Designing a minibinder against a lipoyl-binding domain

The target is a lipoyl-binding domain-containing protein from unclassified Chloroflexota.

Target sequence: MTNYLEFTLDKFTFKIAADRYYSEEGVWVKLEGNLVQIGISDYLQQRSGDVAFAEVNPTGTVVETGEEIAVIETIKVNISLSSPVTGKVVEINSAMETSPEIINQDPYGAGWMVVIEVTEGDANLKHLLDPQAYYTKIKAEAEQEVKNE

Starting binder sequence: NRYVQAALTIIKAEARELDPDDDDVTRAAAYYMREVRRVGREAGSEEEAIREAIRLIEEFRRELEEIRREIRRRQ

Predicted complex (target, then binder):
Amino acid sequence: MTNYLEFTLDKFTFKIAADRYYSEEGVWVKLEGNLVQIGISDYLQQRSGDVAFAEVNPTGTVVETGEEIAVIETIKVNISLSSPVTGKVVEINSAMETSPEIINQDPYGAGWMVVIEVTEGDANLKHLLDPQAYYTKIKAEAEQEVKNE
Amino acid sequence: NRYVQAALTIIKAEARELDPDDDDVTRAAAYYMREVRRVGREAGSEEEAIREAIRLIEEFRRELEEIRREIRRRQ
Repeated sequence: MTNYLEFTLDKFTFKIAADRYYSEEGVWVKLEGNLVQIGISDYLQQRSGDVAFAEVNPTGTVVETGEEIAVIETIKVNISLSSPVTGKVVEINSAMETSPEIINQDPYGAGWMVVIEVTEGDANLKHLLDPQAYYTKIKAEAEQEVKNE
Repeated sequence: NRYVQAALTIIKAEARELDPDDDDVTRAAAYYMREVRRVGREAGSEEEAIREAIRLIEEFRRELEEIRREIRRRQ
């Protein structure tokens, strides 16, 4: 069972899964053993819009933190997603090619993008935001955007 | 495939011209862009890919016109 933090602003509700960590740009990281599952947050998918295309790095790709791991295209924006960790892609979600709208429909569940094998477990995640820190960040960001309208 | 890219460019341009912030417009554009990419992957020949992309653009334009009429009714 996944617990969520959430807030509502201007009739939009944003959920933050409490069982994972977040990059500053809104890439979530769910650690299980030496594997991390990667996707984008509900906040990021809502701001980006309906996904027309998603491409992920293929299995076997070795990436460092900050290197591109995926690309998402919407009518509003093309987003190059930076890997939040250093490791090797060991699994990709085939839905990214066939049904990338799953990112909009279920960003924390079926909308996952890649699985990366990491070598240092929790140490690899120290630079990431915990759910409360991410919640605080995106709530402040959303409130500022309403003021700047 | 250059024909797939041309079709994607057309869909984006026409959606943006109508209203890039309207939910019906952006949802339709995203759907047809996905369909154009799918037919590009799955077509057995370049000629088939082009024919299917053209058909999808025509369907998209019909849907955009319906959305345009709905937007006008609200105003």

All structures and binding outcomes here are computed predictions, not measurements.

The first candidate is R34W, and what it does, basically, is sharply reduce predicted binding. In the starting design, our reference, R34 on helix 2 forms a salt bridge with target E101, hydrogen-bonds to the V51 backbone and packs against A52 and P100. Tryptophan yields no reliable placement, plausibly because a rigid, neutral ring cannot replace arginine's reach and charge.

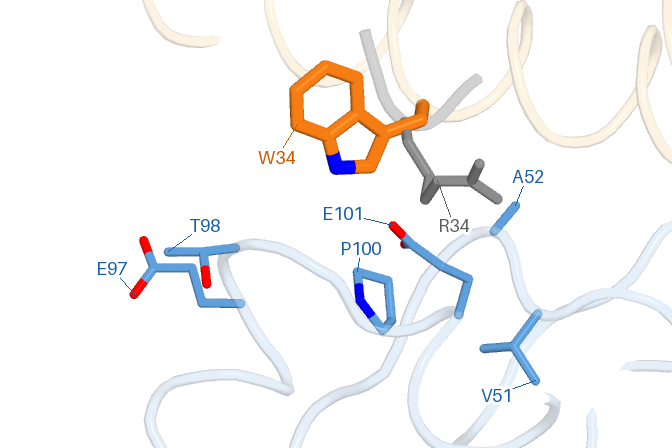
R34W near target V51, A52, P100 and E101, with the old side chain gray, the new one orange and target residues blue. These views use one predicted model apiece and draw its polar contacts as dashes; the text counts only contacts that most of the models share.

The P20A variant is thought to leave the binder about as able to bind. Proline and alanine both only graze target I75 and K76 from this loop. Binder R27 gains packing against target D50 while T26 loses its hydrogen bond there. The reference stays.

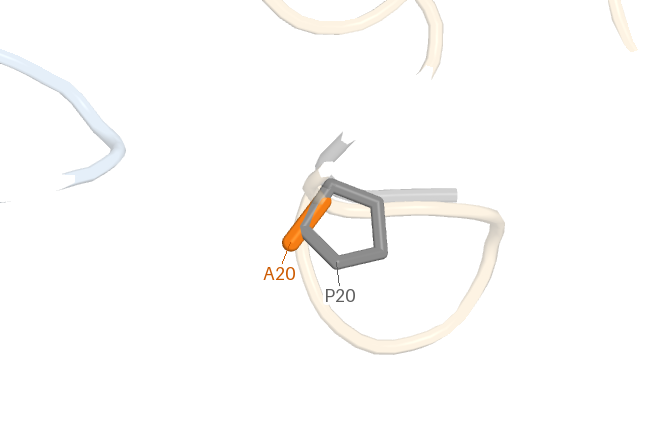
P20A, with no target residue close enough to be drawn.

If the binder carries R27D+A28I+M33F+A53L, it is expected to bind less strongly. Its placement becomes uncertain. Binder M33 lay against target A52, and R27 skimmed D50, which an aspartate might repel; binder A28 and A53 had no steady contact. No single substitution can be blamed.

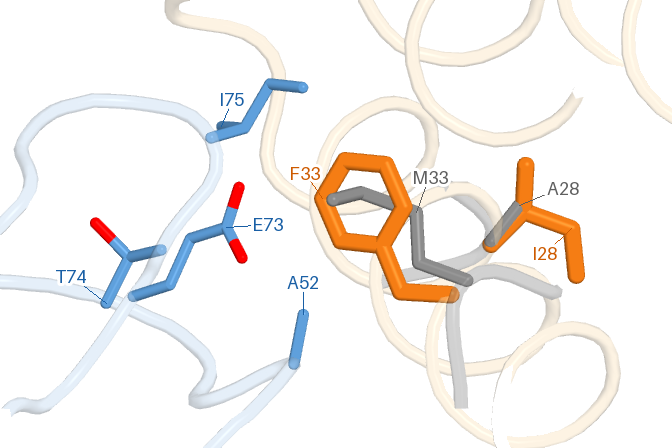
M33F and A28I laid onto the earlier pose, near target A52, E73, T74 and I75.

In simulations, K12P+A29K+M33L+R34S binds far less favorably than the reference. No dependable pose emerges. The substitutions remove the binder's salt bridges from K12 to target E73 and from R34 to E101, and put a proline into helix 1. Any of these could matter, as could the changes beside target I75 and A52.

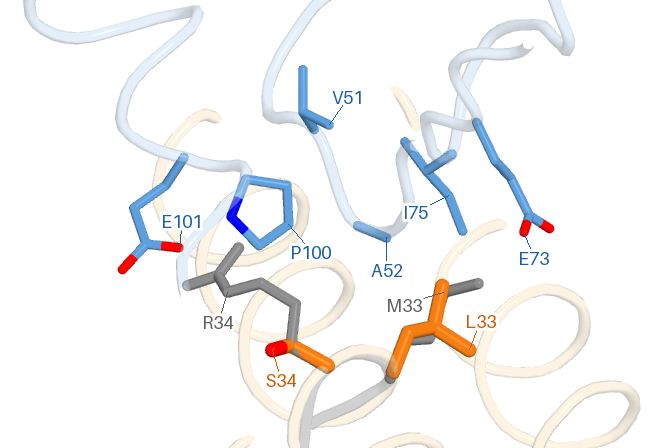
R34S and M33L laid onto the earlier pose, near target V51, A52, I75 and E101.

By the model's reckoning, R34Y is a much weaker binder than the reference. Like tryptophan, tyrosine gives up the charge pairing with target E101 and leaves the docking unresolved, suggesting that aromatic rings suit this spot poorly.

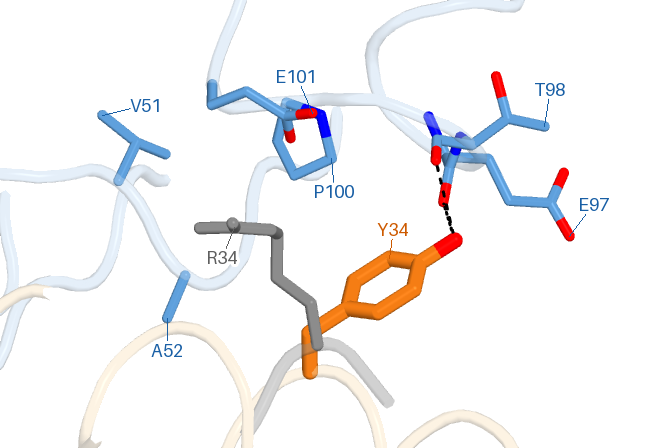
R34Y near target V51, A52, P100 and E101.

Relative to the reference, T26K weakens the predicted association. Binder T26, on helix 2, hydrogen-bonds to target D50 and packs against I75. Lysine might seem a natural partner for aspartate, but no convincing complex forms; perhaps it fits poorly beside I75.

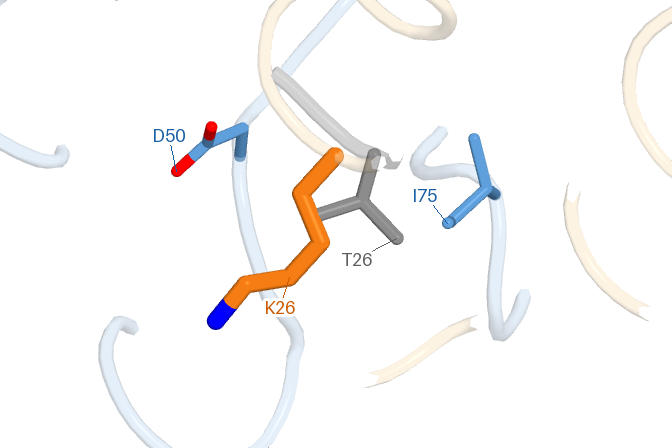
T26K near target D50 and I75.

What R37Y does is boost predicted binding. Binder R37, on helix 2, packed against target F53 and formed a salt bridge with E73. Tyrosine keeps both partners, now reaching E73 through a hydrogen bond, although binder A30 loses its packing on target A52. The ring probably offers a better packing surface while retaining a polar tip. This candidate becomes the reference.

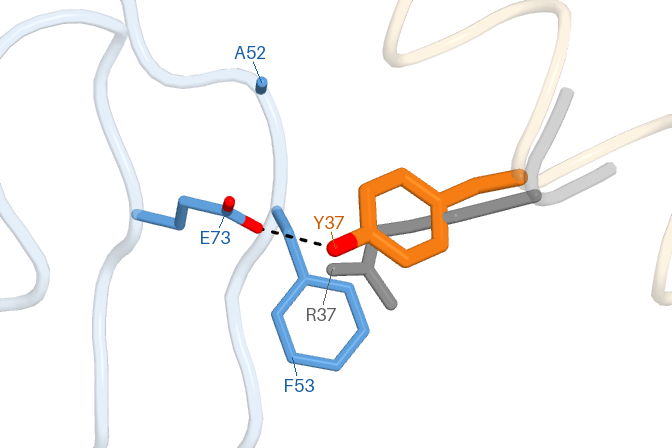
R37Y near target A52, F53 and E73.

The K12L variant is thought to leave the binder far better able to bind. On helix 1, lysine paired with target E73 and touched I75; leucine nestles against A52, F53 and I75. The pose shifts, bringing binder L8 onto target F53 and letting R16 hydrogen-bond to N78 and the T74 backbone. Some contacts go, including the bond from binder R34 to the target V51 backbone. Covering this hydrophobic patch appears to be worth more than an exposed salt bridge. K12L joins R37Y in the reference.

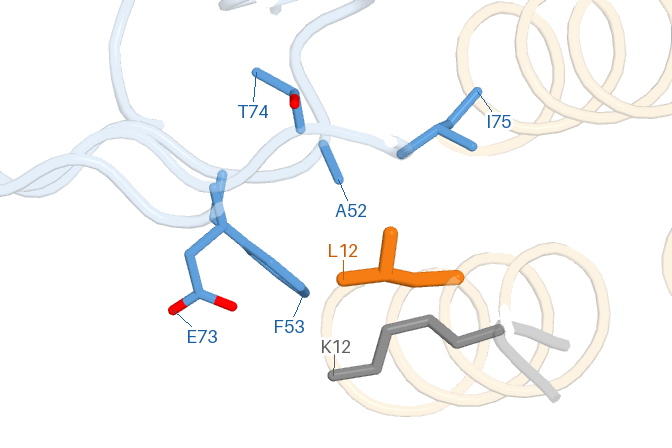
K12L near target A52, F53, E73 and I75.

With M33F, the binder is expected to bind much less strongly. Binder M33 now lies against target A52 and I75, and phenylalanine there leaves no trustworthy pose. Methionine can bend to fit a tight space, whereas a ring probably crowds it.

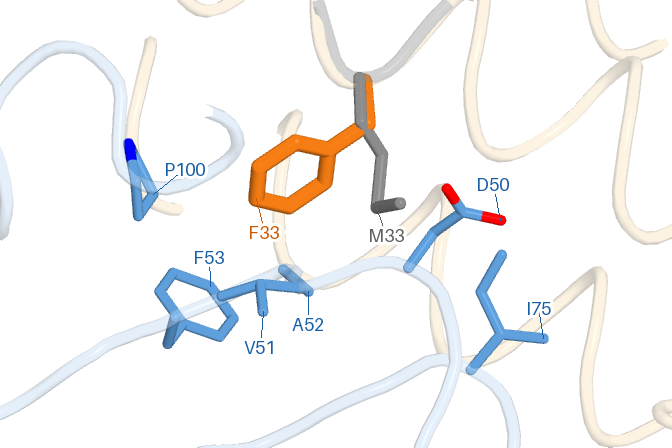
M33F laid onto the earlier pose, near target D50, A52, F53 and I75.

In simulations, A49L binds about as favorably as the reference. Neither side chain at this helix 3 position makes steady contact with the target, and the substitution is not kept here.

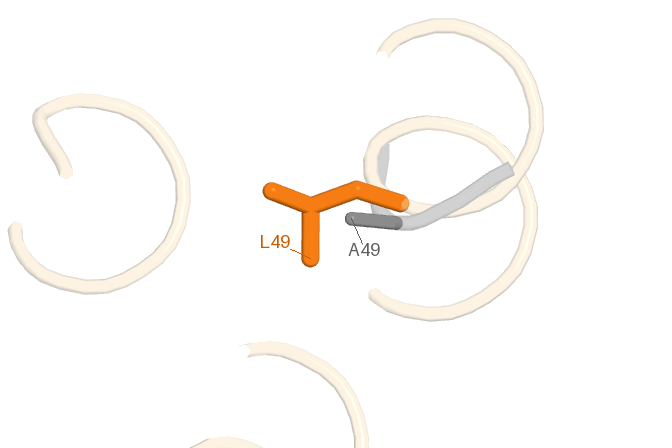
A49L, with no target residue close enough to be drawn.

By the model's reckoning, L8F is a far weaker binder. Binder L8 packs against target F53 from helix 1, and with phenylalanine the complex cannot be placed reliably. An aromatic pair may sound attractive, but the space seems better matched to leucine.

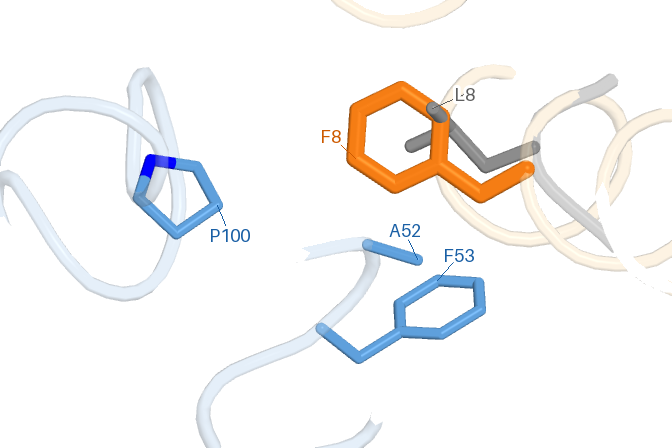
L8F laid onto the earlier pose, near target A52, F53 and P100.

Relative to the reference, Q5K+T26Q+A49L+I57V strengthens the predicted association. Binder K5 packs against target F53 as glutamine did, while Q26 trades threonine's packing on I75 for glancing contact with D50, I75 and K76. Binder L49 and V57 make no steady target contact. These contacts do not explain the gain, and A49L alone changed little. All four substitutions enter the reference together.

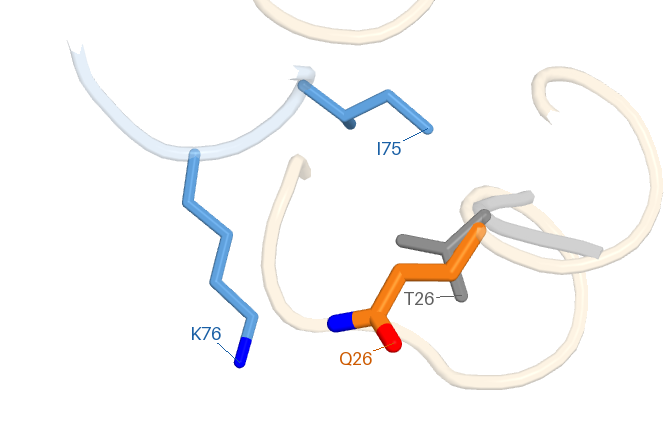
T26Q near target I75 and K76.

What the reversion Y37R does is greatly reduce predicted binding. In the current pose, binder Y37 hydrogen-bonds to the target A52 backbone and packs against T98 and P100. Arginine keeps the bond and the P100 contact, and adds a salt bridge to E101, but loses T98. Binder M33, R34 and R41 also lose contacts with target D50, E101 and T98, respectively. The extra charge pair apparently cannot compensate.

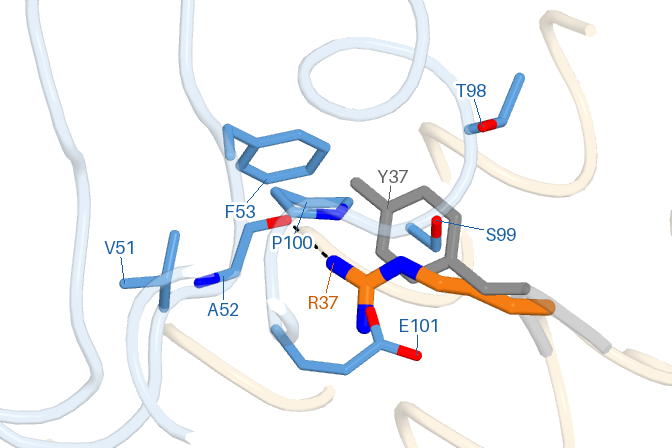
Y37R near target A52, T98, P100 and E101.

The Y37N variant is thought to leave the binder much less able to bind. Asparagine only brushes target E97, T98, P100 and E101. It is polar, but probably too short to reach the A52 backbone or fill the ring's space.

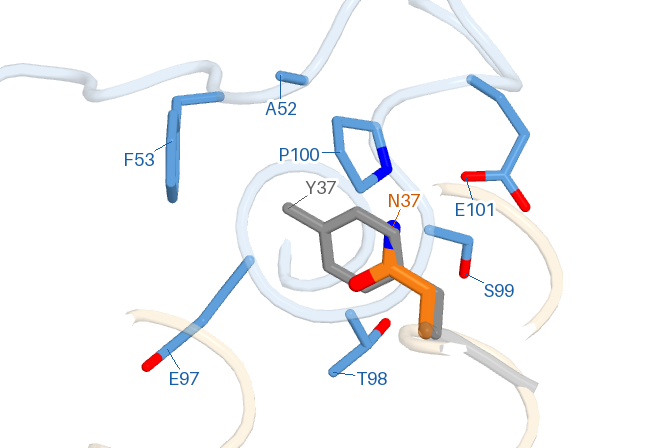
Y37N near target A52, E97, T98, P100 and E101.

If the binder carries K5I+L12M+R16M+A30S, it is expected to bind far less strongly. The pose shifts, and binder positions 5, 8 and 12 all lose their packing on target F53. Methionine at 16 cannot make arginine's hydrogen bonds to target N78 and the T74, I75 and V77 backbone. Binder S30 still meets target D50 and R34 gains contacts, but helix 1 has largely let go. The individual effects cannot be separated.

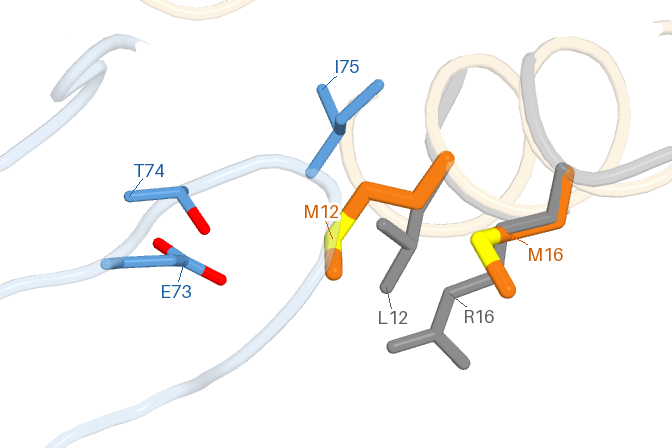
L12M and R16M near target E73, T74 and I75, with the old binder laid onto the new pose.

In simulations, Y37L binds far less favorably than the reference. Leucine keeps the packing on target P100 but loses T98 and the A52 backbone bond, and new links from binder R41 to target S99 and E101 do not make up for it. Taken with arginine and asparagine, this suggests that the position needs both a broad ring and a hydrogen-bonding tip.

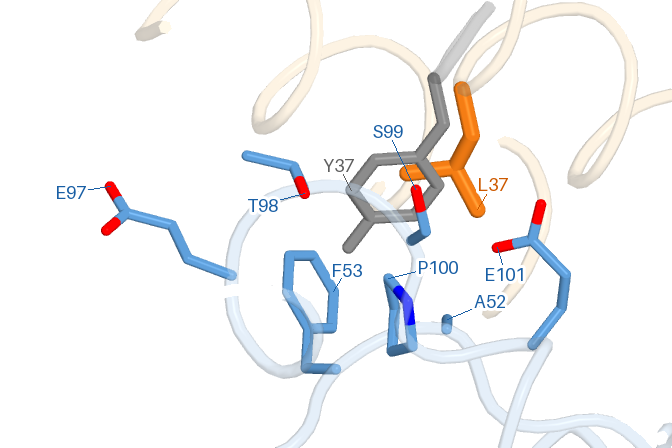
Y37L near target A52, T98, S99, P100 and E101.

By the model's reckoning, A15L+R16P+P20W+R34K is a much weaker binder. Proline removes the hydrogen bonds of binder R16 and may distort helix 1; L15 has no steady contact, and W20 only skims target I75 and K76. Binder K34 does pair with target E101, but the pose shifts, taking K5 from F53 to the T74–V77 stretch and L8 off F53. Again, no one substitution is isolated.

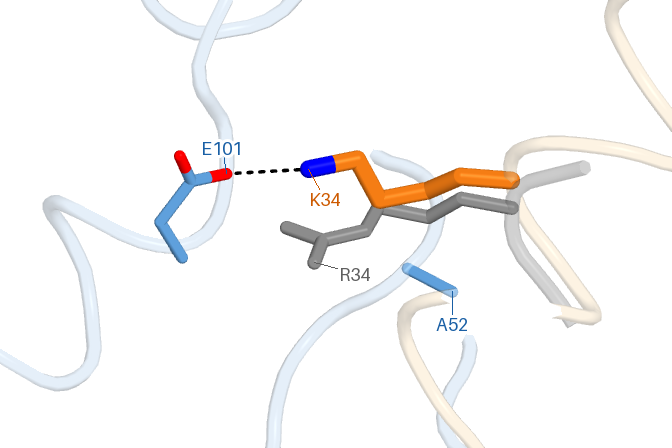
R34K near target A52 and E101, with the old binder laid onto the new pose.

Relative to the reference, L12N weakens the predicted association. Asparagine gives up leucine's packing on target A52, F53 and I75, only grazing T74 and I75. As the pose shifts, binder K5 and L8 leave target F53, despite a new salt bridge from binder D21 to target K76. As with lysine, a polar side chain seems ill suited to this patch.

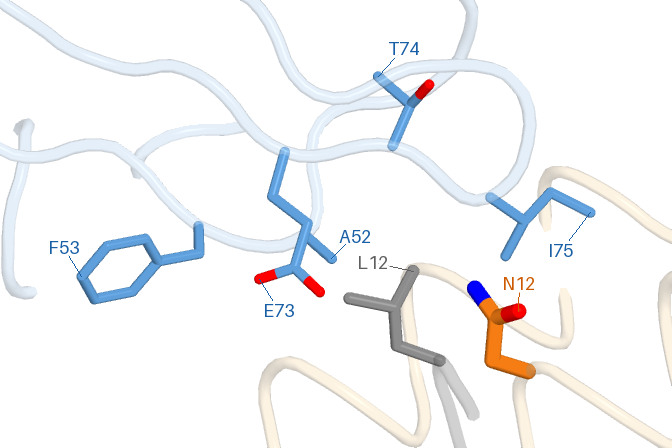
L12N near target A52, F53, E73, T74 and I75.

The best design overall is Q5K+K12L+T26Q+R37Y+A49L+I57V, predicted to bind far better than the start, with a confidently modelled interface.

Final binder sequence: NRYVKAALTIILAEARELDPDDDDVQRAAAYYMREVYRVGREAGSEEELIREAIRLVEEFRRELEEIRREIRRRQ

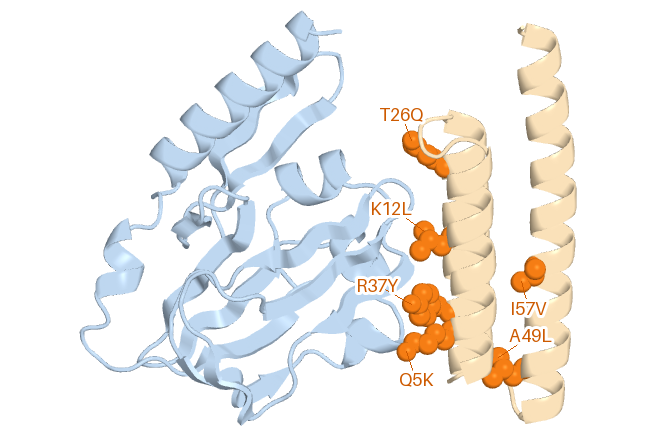
The final complex, with the target pale blue, the binder pale orange and side chains that differ from the start as orange spheres.

The predictions favor a binder that covers the target's hydrophobic A52, F53 and I75 with well-fitted side chains: leucine at binder positions 8 and 12, and flexible methionine at 33. They favor tyrosine at 37, which bonds to the target A52 backbone while packing against T98 and P100.

Around that core, the modelled interface uses binder arginines: R16 bonds to the target's T74–V77 stretch and N78, R34 rests against E101, and R41 bonds to the T98 backbone. Their individual worth is less certain, since R16 changes only alongside other substitutions, R34 changes alone only in the starting design, and R41 is never varied.

The predictions argue against phenylalanine at binder positions 8 and 33, aromatic rings at 34, lysine at 26, polar residues at 12, and arginine, asparagine or leucine at 37. Above all, they discourage trading close packing for an extra salt bridge.